Designing a minibinder against a hexapeptide-repeat transferase

The site on this target, a hexapeptide-repeat transferase from Okibacterium fritillariae, posed the problem of covering an uneven, largely nonpolar surface. A helix near its N-terminus presented two bulky indoles, Trp4 and Trp8, alongside Leu3 and the small Ala7. A nearby loop, from Arg20 to Pro28, mixed charged and nonpolar side chains with backbone groups able to form hydrogen bonds.

Target sequence: MTLWIRAWGGNVGAGLTVERGATLRHPPSSGWDIGTAVYLGRNCILDIQPGAVLAIGSRTKIMHFVVIGAETRIEIGEDVQISEFSSVRDANHVIDSPVVIAKSGMKSSAISIGNDVWVGRGSAVLSGAKIESGAVVGANSVVNKGVDSDSIVAGAPARLLRKRQNR

Starting binder, 74 residues: MNKLKKKFTKKEFKIIMNILLGFGGRNAFDVAKKIMKEFDKMSKKEVKEELRLYVDMMPNFKFDKEEVEDFLSQ

This is the structural model for those sequences.
């Protein structure tokens, strides 16, 4: 996979691990910037539009059955874990239009995830989310807004539970 | 590039090219050339392992599955 990413113009560090069943909807591009020792789990889907940015920091683990969909920009920092069955998508269908939703196009807003973030299993990170470094997202949560640094959030929509201690 | 043709039969080389062109598009040949230059530095086993990954990652592309599987499993 490293050769493939680089041949399409992307950047990738050493030690990329890709488990079986991972799929691409589009070829890699020059918008791909992947750090060292990144892990991509089984049956992940990378739906990265041509011209979109996908940045993944070093030692970040994208666990099994995660979907990452980028229409414009998704940036994930270092030492992040995106747990199983989560989704990170920077776009939604336009719904306020005279045509059926499937033909209404997309509206996108960049997603950023800082360093040392844990996104719990089965969570959805939605368009425009800004998850600052040290944040924790509980299992089965929906993040549609900013999450302050070192915050523990959960629920749909996610709400602050507390701050991390001893930081 | 010529080194890769020496490692594989003419039939095998056609299978390799079909896999490398799997996404298609205007840049596909230029990308295939870049990948083949790196394959020149690799063993036949290593090339087949890399190609297995590409095939698995393009589930919507129609390959001759029997021919490709026979090639990759050898």

The binder met the site mainly through its third and fourth helices and neighboring loops. Each round mutated the best design so far, called the reference, and was compared with it. All structures were predictions, and every change in binding was computed from them rather than measured.

Round 1. Phe39→Met, in the binder's third helix, left predicted binding about the same. The phenyl ring had rested against the target's Leu3, whereas methionine made no lasting contact with the target. That contact appeared dispensable in this design, and the reference kept Phe39.

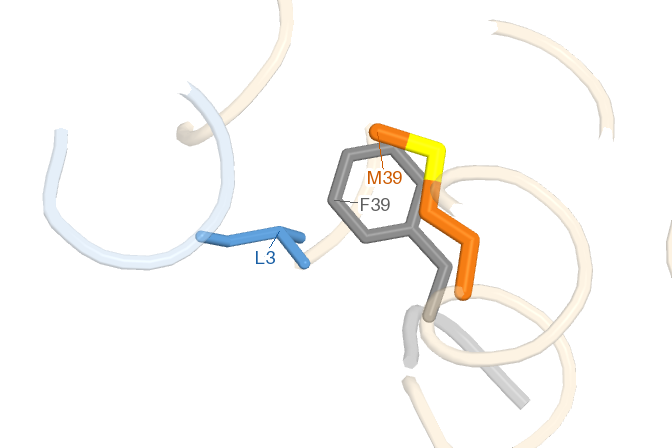
Phe39→Met beside target Leu3, with the old side chain in gray, the new one in orange and target residues in blue. The close-ups each come from a single predicted structure, whose polar contacts are dashed; the description keeps to bonds found in a majority of the models.

Round 2. With Ile35→Phe and Glu38→Arg together, computed binding fell sharply. These third-helix residues had lain against the target's Ala7 and Leu3, respectively, but the variant could not be placed reliably on the target. A rigid ring may have crowded the helices, or the charge reversal may have been unfavorable. The effects could not be separated, and both mutations were dropped.

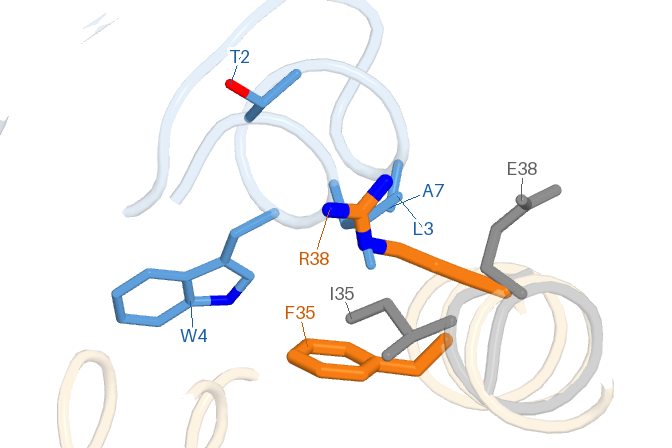
Ile35→Phe and Glu38→Arg near target Leu3, Trp4 and Ala7, with the variant overlaid on the earlier design's pose.

Round 3. Asp56→Trp, in the fourth helix, weakened predicted binding. The aspartate had formed a salt bridge with the target's Arg20, while the indole only grazed Arg20 and Thr23. A charge pair had probably been given up for too little packing, so Asp56 stayed.

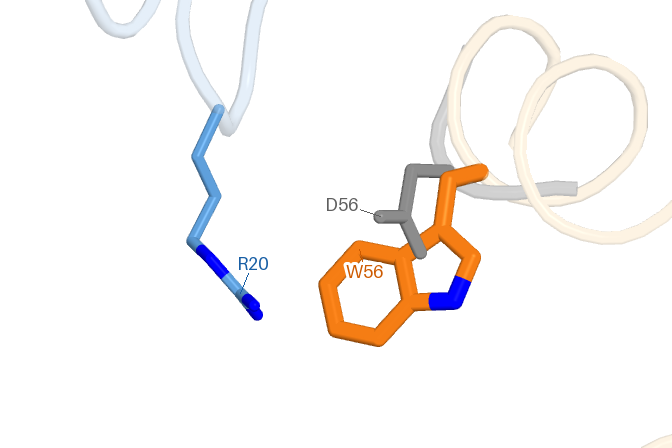
Asp56→Trp beside target Arg20.

Round 4. Predicted binding was far weaker after Met57→Lys. At the end of the fourth helix, methionine had nestled among the target's Met1, Trp4, Ala22 and Leu24, and its backbone had hydrogen-bonded to that of Leu24. The lysine variant had no dependable bound arrangement. Lysine is similarly long and flexible, but its charge was probably costly to bury in such nonpolar surroundings. Met57 was retained.

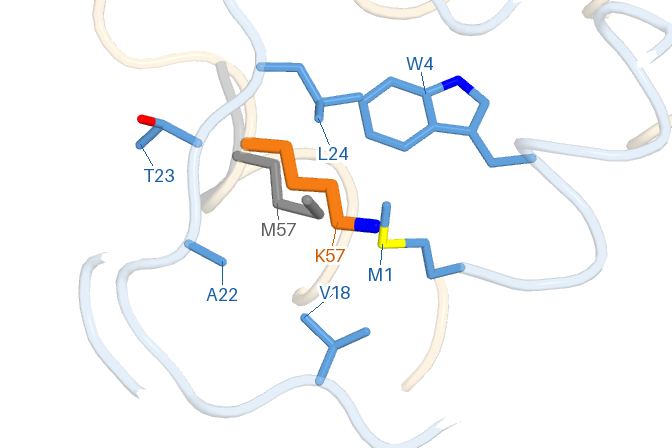
Met57→Lys among target Met1, Trp4, Ala22 and Leu24, with the variant overlaid on the earlier design's pose.

Round 5. Asn60→Gln, in the loop after the fourth helix, made no appreciable difference to computed binding. Asparagine had only brushed the target's Arg25. The longer glutamine lay against it and hydrogen-bonded to the backbone of Leu24 and Arg25. Such bonds may have done little more than replace those to water, and the mutation was not kept.

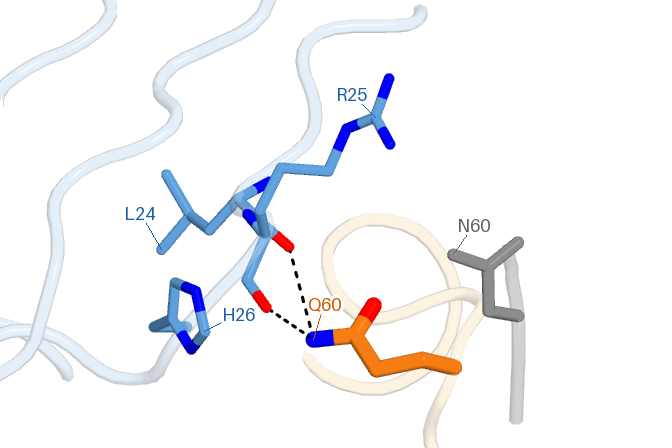
Asn60→Gln beside target Leu24, Arg25 and His26.

Round 6. Computed binding went down when Glu38→Leu was combined with Asn60→Met. Leucine contacted the target's Leu3 as glutamate had, and methionine, like asparagine, hardly reached Arg25. Elsewhere, binder Met57 gained contact with target Thr23, while binder Lys34 lost target Ala7. The extra hydrophobicity seemed to bring little new packing, though neither mutation could be blamed alone. Both were discarded.

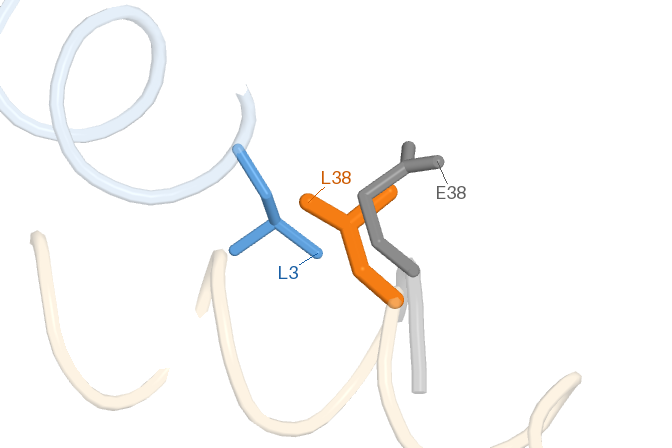
Glu38→Leu beside target Leu3.

Round 7. Arg52→Trp, in the fourth helix, and Met58→Val, just beyond it, together gave weaker predicted binding. Tryptophan reached the target's Arg20, where arginine had made no persistent contact, and valine still touched the target's Trp4. Binder Leu53 also met Arg20, and binder Asp56 hydrogen-bonded to the backbone of target Gly21, but binder Pro59 left target Thr23. These mostly added contacts did not explain the decline, and the reference was unchanged.

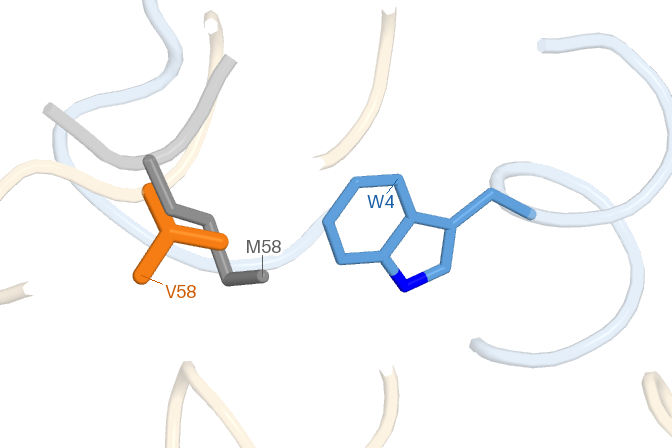
Met58→Val beside target Trp4.

Round 8. Val31→Ala, in the third helix, made predicted binding stronger. Alanine preserved valine's contacts with the target's Ala7 and Trp8, and the binder's Asn27 and Ala28 now reached Trp8 as well. Removing the branched side chain probably let the helix settle closer to the indole. This variant became the reference.

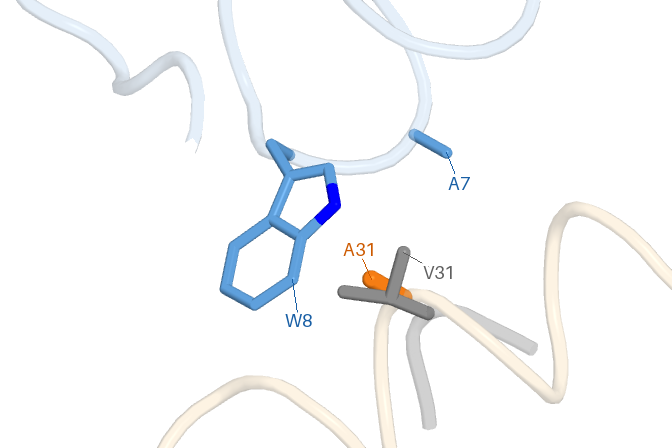
Val31→Ala against target Ala7 and Trp8.

Round 9. Computed binding held roughly level with Glu50→Gln, in the fourth helix. Glutamate had hydrogen-bonded to the backbone of the target's Met1. Glutamine instead touched target Leu3 and bonded through its own backbone to Trp4. The binder's Leu20, Ile35 and Phe39 gained contact with that indole, while its Phe23 lost Trp4 and His26, and Phe39 lost Leu3. Gains and losses apparently balanced, and the reference kept Glu50.

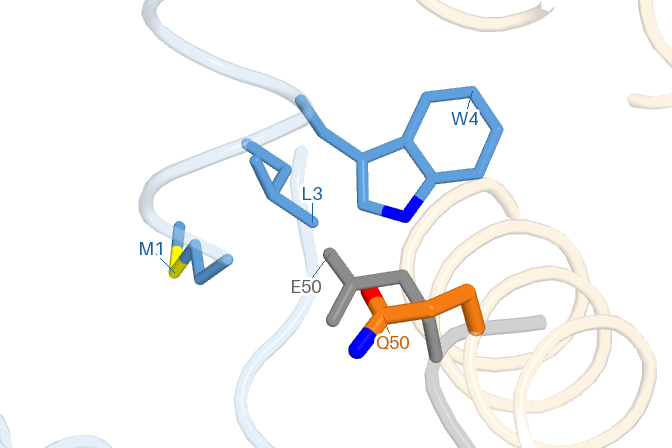
Glu50→Gln near target Met1, Leu3 and Trp4.

Round 10. Phe23→Arg, in the loop before the third helix, lowered computed binding. The ring had spanned the target's Trp4, Trp8, Leu24, His26 and Pro27, of which arginine retained only Pro27. Binder Leu20, Ile35 and Phe39 again met target Trp4, but binder Met58 lost it. A charged chain was probably a poor substitute for a flat ring between the target's helix and loop. Phe23 remained.

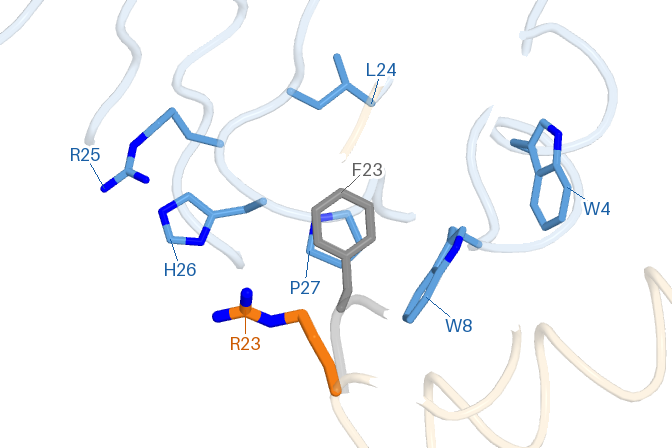
Phe23→Arg among target Trp4, Trp8, Leu24, His26 and Pro27.

Round 11. Computed binding went up with Ile35→Met. Isoleucine had by then been touching the target's Leu3 and Ala7, and methionine added Trp4. Binder Leu20 and Phe39 also met Trp4, and the backbone of binder Glu50 hydrogen-bonded to it, while binder Phe23 lost target Trp4 and His26. Similar shifts had brought no benefit in round 9, so the gain may have come from the unbranched, flexible chain fitting better along the target helix. Met35 joined Ala31 in the reference.

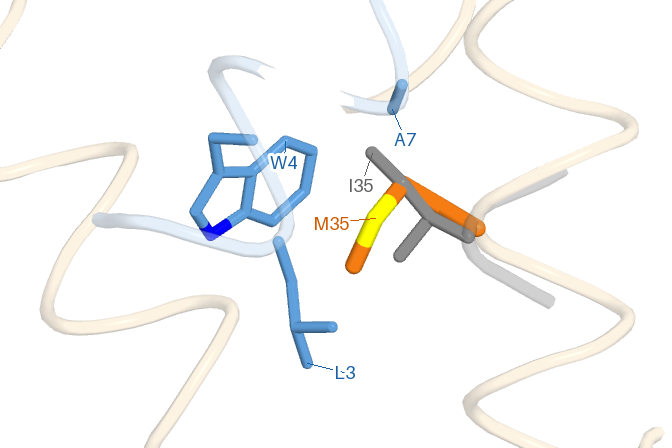
Ile35→Met against target Leu3, Trp4 and Ala7.

Round 12. Tyr54→Phe, in the fourth helix, made predicted binding much weaker. Both rings lay against the target's Trp4. The binder's Met58 lost contact with target His26 and Pro27, while its Phe23 regained His26. No hydrogen bond to the target had been seen for the tyrosine hydroxyl, so the contacts left the size of the drop largely unexplained. The mutation was set aside.

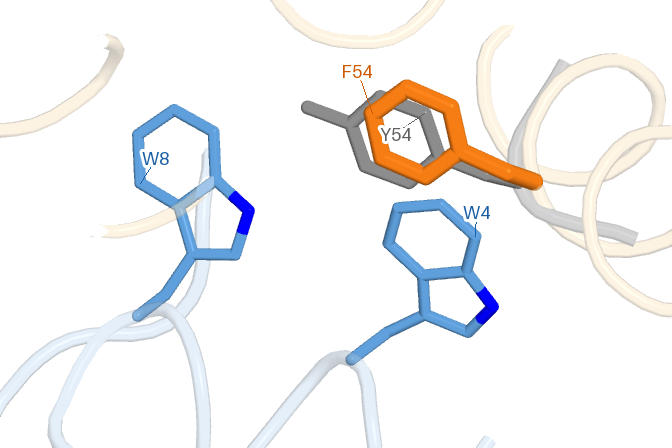
Tyr54→Phe near target Trp4 and Trp8.

Round 13. Pairing Glu50→Gln with Tyr54→Trp strengthened predicted binding. Glutamine kept the backbone and side-chain hydrogen bonds that glutamate now made to the target's Trp4. Where tyrosine had touched only Trp4, tryptophan also reached Trp8, Pro27 and Pro28, bridging the target's helix and loop. That coverage, and the neutral result in round 9, pointed toward the larger ring as the cause, although it was never tested alone. Both mutations entered the reference.

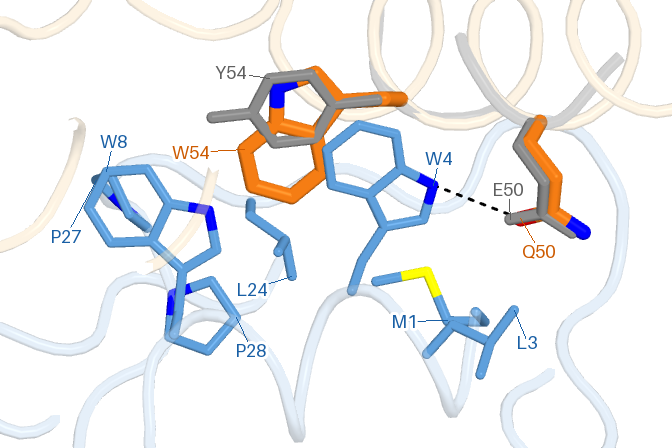
Glu50→Gln and Tyr54→Trp near target Leu3, Trp4, Trp8, Pro27 and Pro28.

Round 14. After Lys34→Leu, in the third helix, computed binding dropped steeply. Lysine had lain against the target's Ala7, which leucine scarcely reached. Binder Leu20, Phe23 and Asn27 lost target Trp4, Pro27 and Trp8, respectively. In exchange, binder Phe23 and Met57 met Trp4, and the backbone of binder Gly24 hydrogen-bonded to Trp8. The shorter, branched side chain may have unsettled the seating of the helix, and Lys34 was kept.

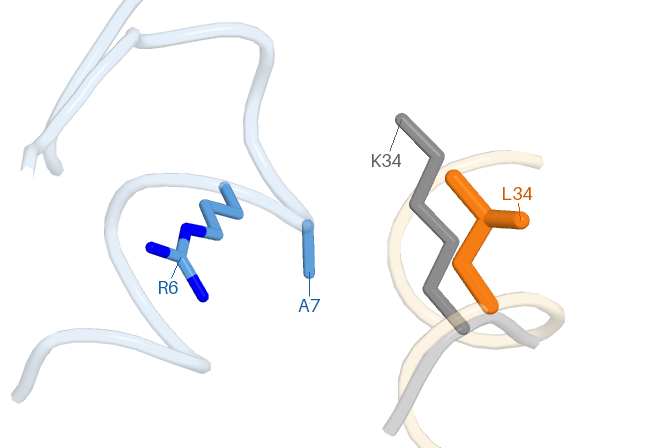
Lys34→Leu beside target Arg6 and Ala7.

Round 15. Asn60→Gln, tried on the current reference, left predicted binding essentially unchanged. As in round 5, a glancing contact with the target's Arg25 became firmer packing, with hydrogen bonds to the backbone of Leu24 and Arg25. These again seemed to offer no net benefit, and Asn60 stayed.

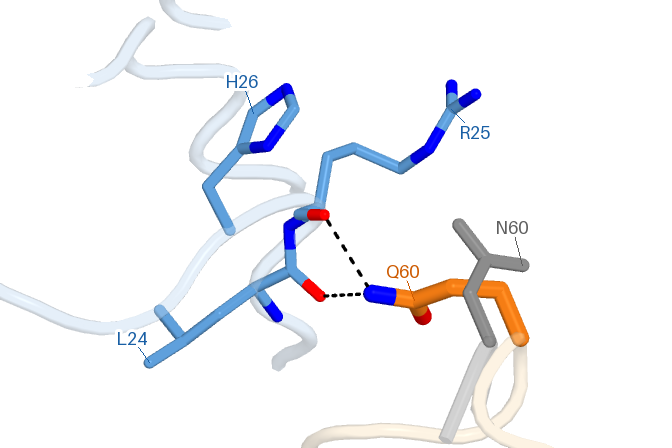
Asn60→Gln near target Leu24, Arg25 and His26.

The best design was the reference from round 13, carrying Val31→Ala, Ile35→Met, Glu50→Gln and Tyr54→Trp. Its interface was modelled with confidence, and its predicted binding was far stronger than at the start.

Final binder: MNKLKKKFTKKEFKIIMNILLGFGGRNAFDAAKKMMKEFDKMSKKEVKEQLRLWVDMMPNFKFDKEEVEDFLSQ

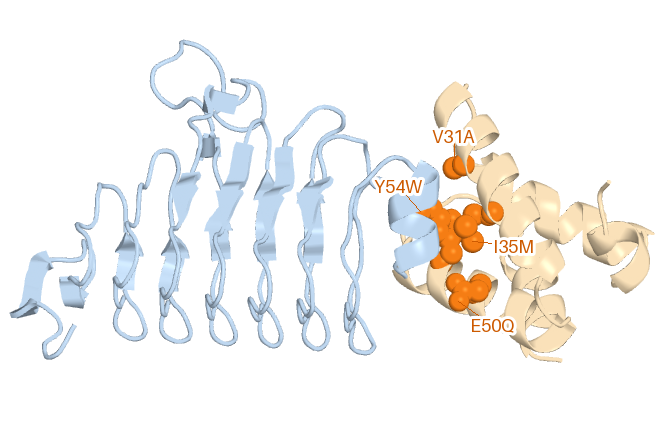
The final complex, with the target in pale blue, the binder in pale orange and the side chains that differ from the start as orange spheres.

Overall, the predictions favored a close, mostly nonpolar fit around the target's Trp4 and Trp8. On the binder's third helix, that meant a small alanine at position 31 facing Ala7 and Trp8, a flexible methionine at 35 along Leu3, Trp4 and Ala7, and a long lysine at 34 over Ala7. Between the target's helix and its Pro27, they favored aromatic rings: phenylalanine at binder position 23 and tryptophan at 54, the latter tested only with Gln50, which hydrogen-bonded to Trp4. Toward the target's loop, they favored an uncharged methionine at binder position 57 against Leu24, and aspartate over tryptophan at 56, near Arg20.

The predictions argued against positive charge at binder positions 23 and 57, leucine at 34 and phenylalanine at 54. The paired mutations at 35 and 38, 38 and 60, and 52 and 58 were also disfavored, without any single residue being implicated. Extra hydrogen bonds from position 60 to the target's loop brought no computed gain.